Interviewer: The target is a dihydroneopterin aldolase/epimerase domain-containing protein from Betaproteobacteria, possibly just one domain of it: MIQNDCCGASTERLKMRTESYTGIELHALIGVFEWEREALRPLIFDIHLTAPVSLQLSRRKIAVQLTEWLKPCRYHLLEALAEYLAQCMLREWPCSRVVIGIEKPGALGDLARVGVQIARSV

The starting design is an 84-residue minibinder: SNEITPSLKMKDENGEELELRVGFKEDPEGLTKAQKEKRKKIIKKLRKLKKEIEEEEKALKEGIPSKKLVKKMKKALREILKNN

Computed backbone of the complex, before any changes:
Amino acid sequence: MIQNDCCGASTERLKMRTESYTGIELHALIGVFEWEREALRPLIFDIHLTAPVSLQLSRRKIAVQLTEWLKPCRYHLLEALAEYLAQCMLREWPCSRVVIGIEKPGALGDLARVGVQIARSV
Amino acid sequence: SNEITPSLKMKDENGEELELRVGFKEDPEGLTKAQKEKRKKIIKKLRKLKKEIEEEEKALKEGIPSKKLVKKMKKALREILKNN
């Protein structure tokens, strides 16, 4: 008789954990004003992935992949960019959940830091 | 932390979390009197919007908030960003 316990050995690679990669600064075309459309703007990304422990990502690999996904982006709204990137991560990686925060540095000068955060699951 | 963070959280039409983050430094460096007044107005507006979101969610009895409320929160984000 085969016990459910064989899942213990094979499921260790399928166990889920949440890894965090924060403070990733990249540049993207984002915003509604003409001057925002004429140059890439800095954005700060916070990425939290719930995925199998066997998934081997790093801050650098995530930054490289985000850079590639950002190349065709022409979004006006920060939350639309966040949604697009969340769906890209769910498609590309075997994660069950992604949390993405995007901060637009300097948007309010010294008054405040401002951004959005969304969470999406499969 | 040294930040006042009036976060605005709600669920979108898919039941997933959407959050507007605004982090104000508790002792911001070098603000003019006009900038301090602008900061106060933004904080007040965000607190008012937070109460409206909480009331709307209670009225929906934990259901998905209306698209109108989601748009209102996204409009608030754009207005905050537009002033810079």

Where do they meet?

Designer: The binder's second strand pairs with the target strand running from A112 to S121. Its first helix reaches target L111, and its second covers target L108, V114 and V116. All structures and binding outcomes here are computed estimates, not measurements.

Interviewer: Each step is compared with the best design so far, the baseline. What does D12E+N84Q do?

Designer: Binder D12 forms a salt bridge with target R120 but sits near the like-charged target E83, while binder N84 rests on target A107. The pair is predicted to boost binding and becomes the baseline. E12 has no steady contact, and Q84 reaches target F33 as well as A107. Less repulsion or longer reach could explain the gain.

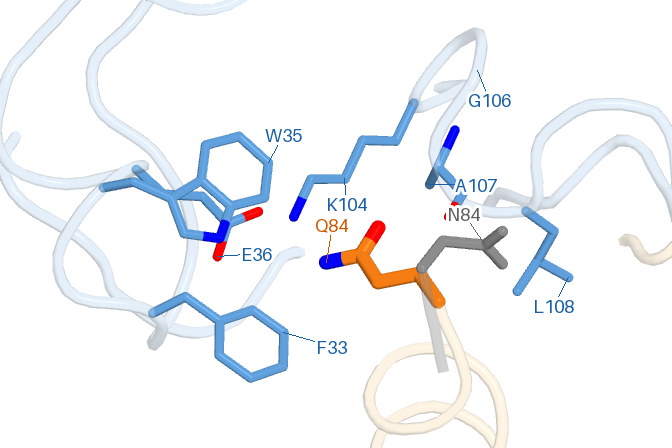
N84Q near target F33 and A107, with the old side chain gray, the new one orange and target residues blue. These views use one predicted model apiece and draw its polar contacts as dashes; the description keeps to bonds found in a majority of the models.

Interviewer: And E16N+K25N?

Designer: Binder E16 lies against target R120, and K25, in a loop, has no lasting partner. Predicted binding gets a boost, so both edits stay. N16 still meets R120, while N25 hydrogen-bonds to the backbone of target D110 and L111. Anchoring that loop may be the benefit, though neither edit is tested alone.

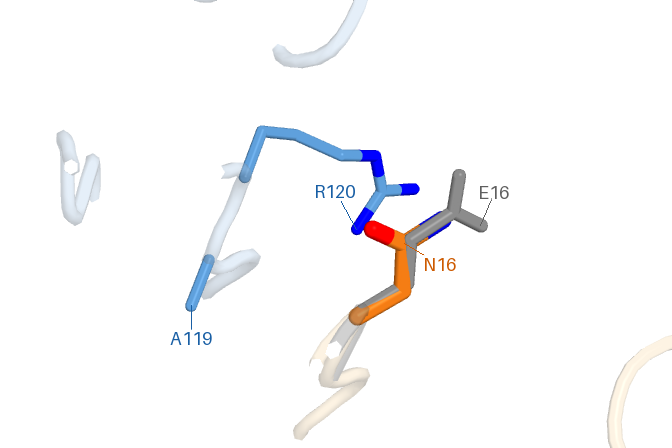
E16N beside target A119 and R120.

Interviewer: What about N16L+E19S?

Designer: Binder N16 touches target R120, and E19 pairs its backbone with target Q117. This step is predicted to diminish binding sharply, and the baseline stands. No reliable bound arrangement emerges, so contacts cannot tell us which edit is responsible.

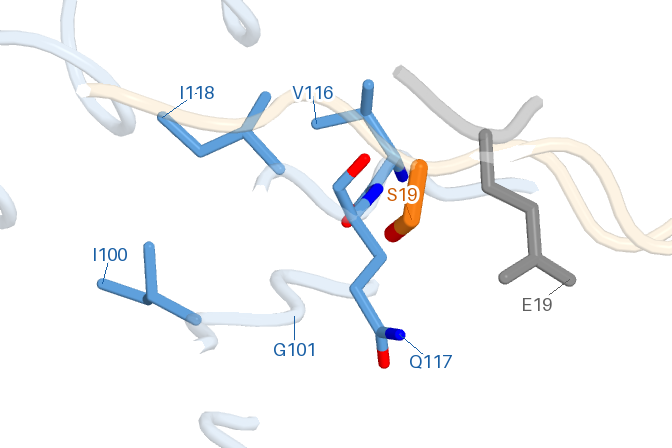
E19S overlaid on the earlier pose, near target V116, Q117 and I118.

Interviewer: How does L18T+Q35K fare?

Designer: Binder L18 grazes target V116 through I118, and Q35, in the first helix, grazes target L111. The edits are predicted to diminish binding and are dropped. T18 meets target I118 and K35 bridges to target D110, but binder R21 loses its salt bridge to target D46, and binder L77 leaves target V116. Those losses may outweigh the gains.

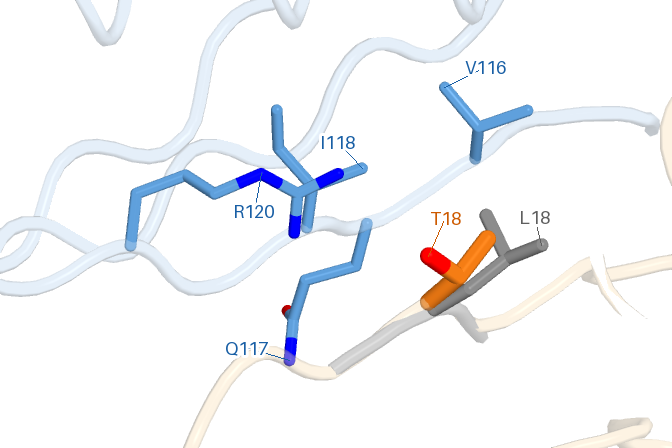
L18T beside target V116, Q117 and I118.

Interviewer: What happens with I42K+L81V?

Designer: Binder I42, in the first helix, brushes target L111, while L81, in the second, sits on target V114. Modelled binding is greatly diminished, so neither is kept. The binder cannot be placed with confidence. Adding charge and shortening a side chain could each disturb this hydrophobic patch.

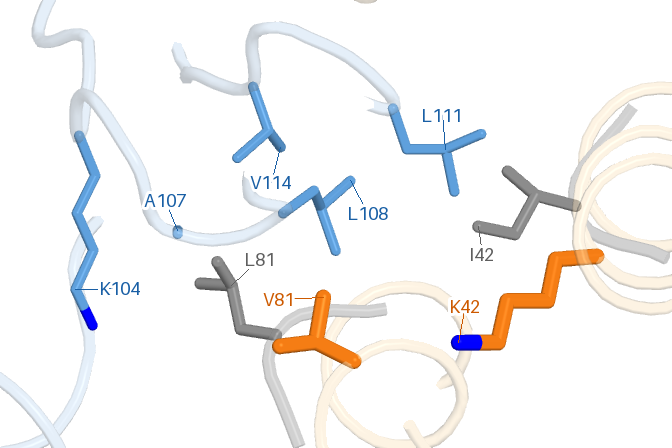
I42K+L81V overlaid on the earlier pose, near target L108, L111 and V114.

Interviewer: And F24E alone?

Designer: Binder F24, on the pairing strand, lies against target L111 and A112. Replacing it is predicted to diminish binding severely, so F24 stays. There is no dependable pose, but a charged carboxylate is probably a poor substitute for an aromatic ring on this nonpolar surface.

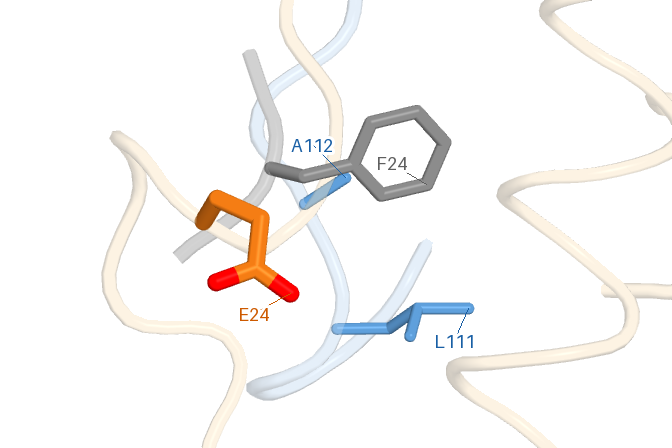
F24E overlaid on the earlier pose, beside target L111 and A112.

Interviewer: What does R39G do?

Designer: Binder R39 leans on target L111 from the first helix. The edit is predicted to diminish binding and is set aside. Glycine hardly reaches L111, so it probably gives up useful packing, and it may also loosen the helix.

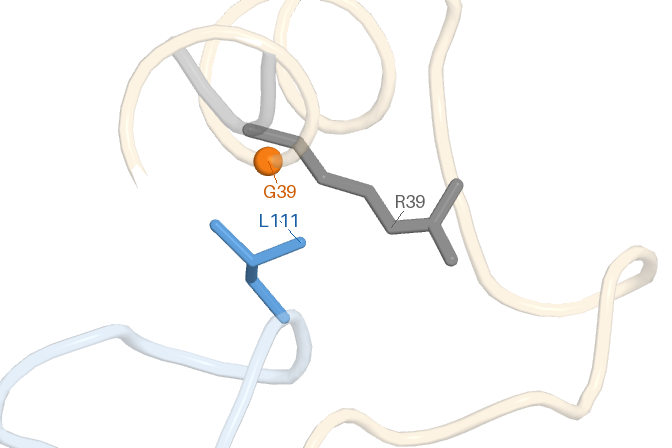
R39G next to target L111.

Interviewer: How about E17D+M73F?

Designer: Binder E17 forms a salt bridge with target R97 and backbone hydrogen bonds with target A119 and R120. M73, in the second helix, has no steady target contact. Computed binding is strongly diminished, leaving the baseline unchanged. Without a trustworthy pose, the cause is uncertain: aspartate may be too short, or phenylalanine may crowd the binder's fold.

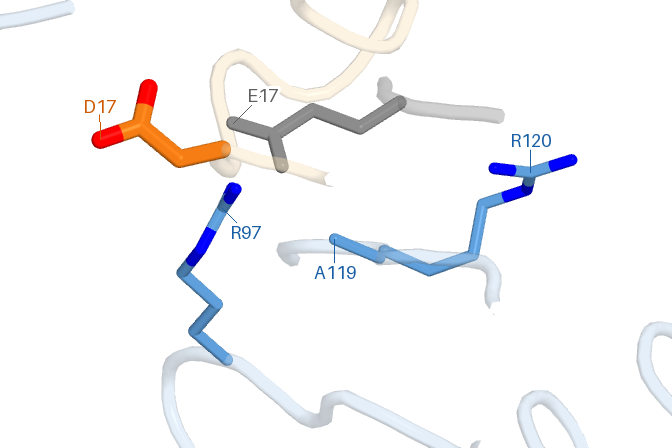
E17D overlaid on the earlier pose, near target R97, A119 and R120.

Interviewer: What comes of E19S+G23E?

Designer: Binder E19 and G23 pair through their backbones with target Q117 and R113, respectively. Together the edits are predicted to boost binding, and they carry forward. Both backbone bonds persist, S19 nestles against Q117, and E23 adds a salt bridge to R113, a plausible source of the gain. Since serine is tolerated here, N16L looks the likelier cause of the earlier setback.

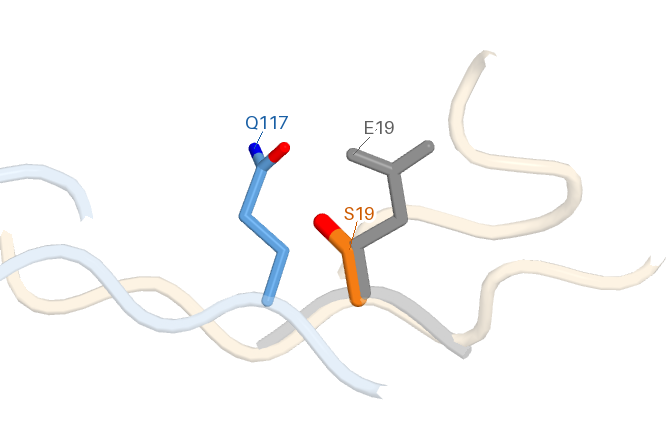
E19S beside target Q117.

Interviewer: And E17I+R21N?

Designer: Binder E17 bridges to target R97, while R21 bridges to target D46 and lies across target G101 and G115 through Q117. The prediction is for greatly diminished binding, so both edits are discarded. The backbone bonds at these positions survive, but both salt bridges and the arginine's packing vanish, and the pose shifts. Strand pairing alone seems insufficient.

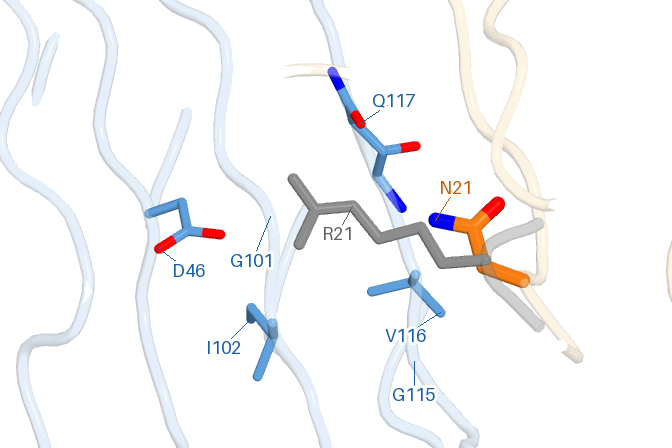
R21N near target D46, G101, G115 and Q117.

Interviewer: What about L18T+N25I?

Designer: Binder L18 only skims the target strand, and N25 hydrogen-bonds to the backbone of target D110 and L111. This pair is predicted to diminish binding steeply, and the baseline holds. T18 makes only glancing contacts. I25 rests against both loop residues and keeps the L111 bond but loses the one to D110. That may matter, although L18T, now in two unfavorable pairs, could also contribute.

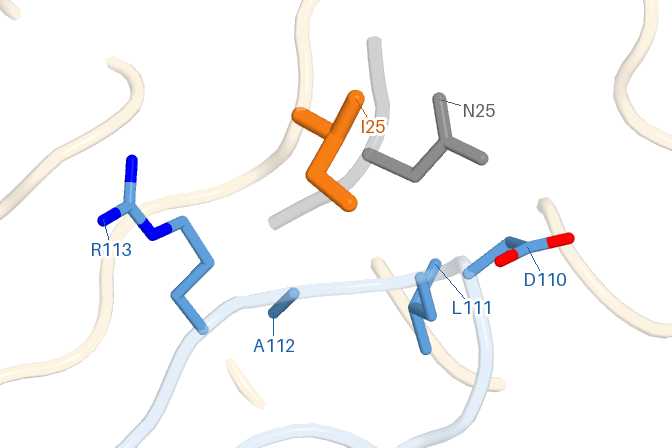
N25I beside target D110 and L111.

Interviewer: How does L60S turn out?

Designer: Binder L60 sits in a loop with no steady target contact. Serine there is predicted to boost binding and joins the baseline. S60 has no target partner either. Elsewhere, binder E12 gains a salt bridge to target R120, and N16 bonds to the backbone of target S121. Any effect seems indirect, as local contacts don't explain it.

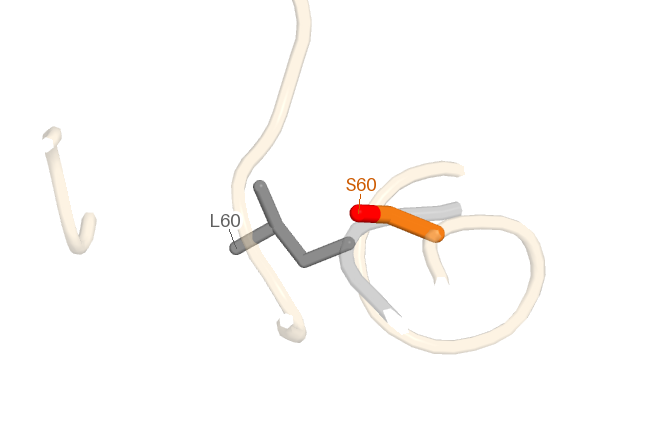
L60S, with no target residue close enough to draw.

Interviewer: What follows from N16T+E23Q?

Designer: Binder N16 contacts target R120 and S121, and E23 bridges to target R113. Binding is expected to diminish, so neither edit is adopted. T16 touches target I118 and hydrogen-bonds to R120 but gives up S121. Neutral Q23 keeps only the backbone bond, and binder E12 also loses its bridge to R120. Weaker charge pairing is a likely cost.

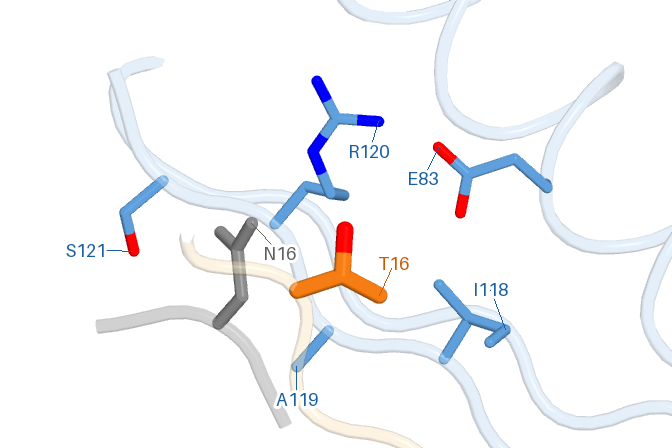
N16T near target I118, R120 and S121.

Interviewer: And N14Q?

Designer: Binder N14, in the loop before the pairing strand, brushes target S121. The edit is predicted to diminish binding substantially and is left out. Q14 just reaches target R97, the pose shifts, and binder N2 loses its bond to target R113. Asparagine may suit this turn better, though its slight contact doesn't explain so large an effect.

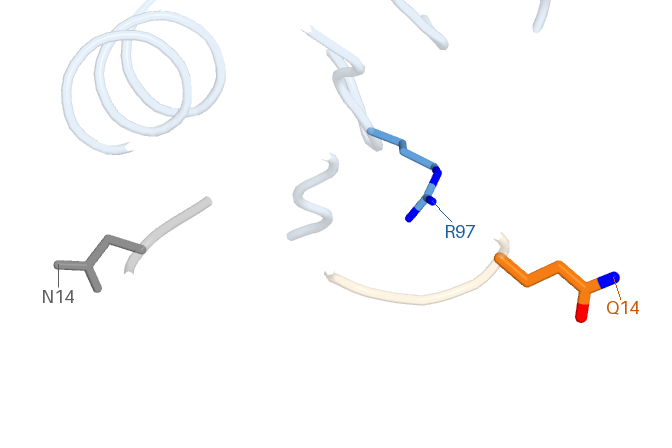
N14Q near target R97, with the old binder overlaid on the new pose.

Interviewer: What does P6E+I42E do?

Designer: Binder P6 lightly touches target Q117, as I42 does target L108 and L111. Predicted binding is heavily diminished, and the baseline stays. Neither glutamate finds a steady partner, and binder N2 and E3 lose contacts with target R113 and D46. Proline may brace the amino terminus, or position 42 may need to be nonpolar.

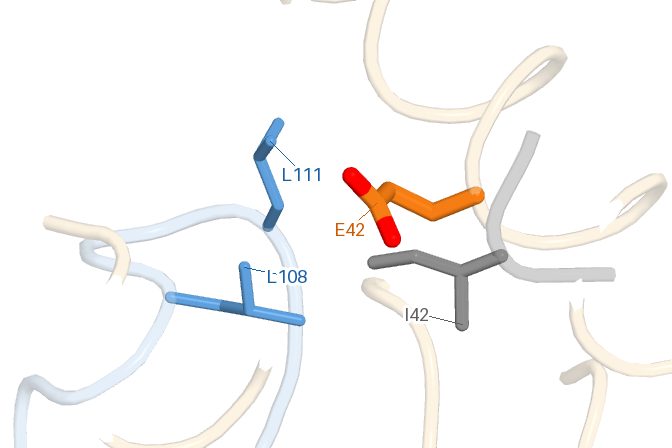
I42E near target L108 and L111.

Interviewer: How about N16K+F24S?

Designer: Binder N16 meets target R120 and S121, while F24 covers target L111 and A112. The step is predicted to diminish binding drastically and is not retained. No convincing pose appears. Losing the ring may be enough, as F24E suggests, though lysine could also repel R120.

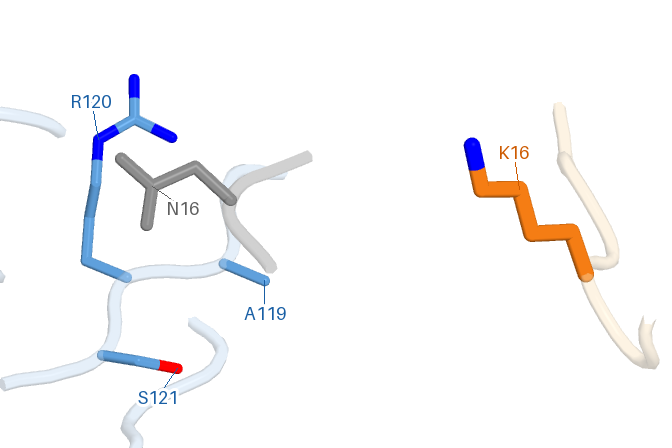
N16K overlaid on the earlier pose, near target A119, R120 and S121.

Interviewer: Which design comes out best overall?

Designer: The one carrying D12E+E16N+E19S+G23E+K25N+L60S+N84Q. It has a confidently modelled interface and is predicted to bind far better than the start: SNEITPSLKMKEENGNELSLRVEFNEDPEGLTKAQKEKRKKIIKKLRKLKKEIEEEEKASKEGIPSKKLVKKMKKALREILKNQ

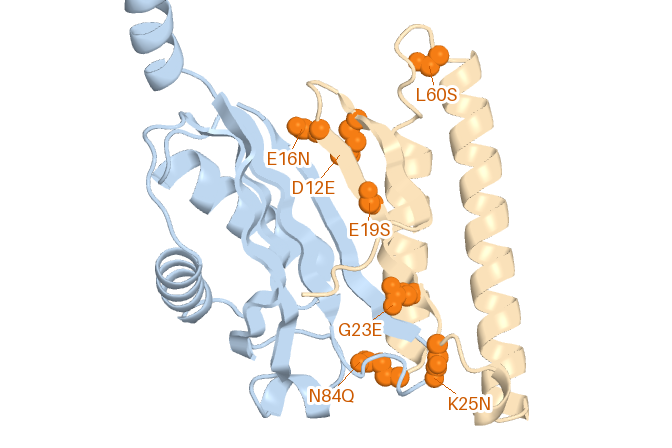
The final complex, with the target pale blue, the binder pale orange and changed side chains as orange spheres.

Interviewer: So what does this target want from a binder?

Designer: The predictions favor a paired strand with complementary charges: binder E17 for target R97, R21 for target D46, and E23 for target R113. They also favor asparagines at binder positions 16 and 25, bonding to the target backbone at either end of that strand.

The target's nonpolar patch around L108, L111 and V114 appears to want bulky partners, with the clearest evidence for binder F24 and the long side chain of R39. Support for binder I42 and L81, as for those charges and asparagines, comes only from paired edits. Away from the main contacts, the predictions prefer binder N14 and S60. They argue against removing the strand's salt bridges, shrinking the packing side chains, or putting charge at binder positions 24 and 42.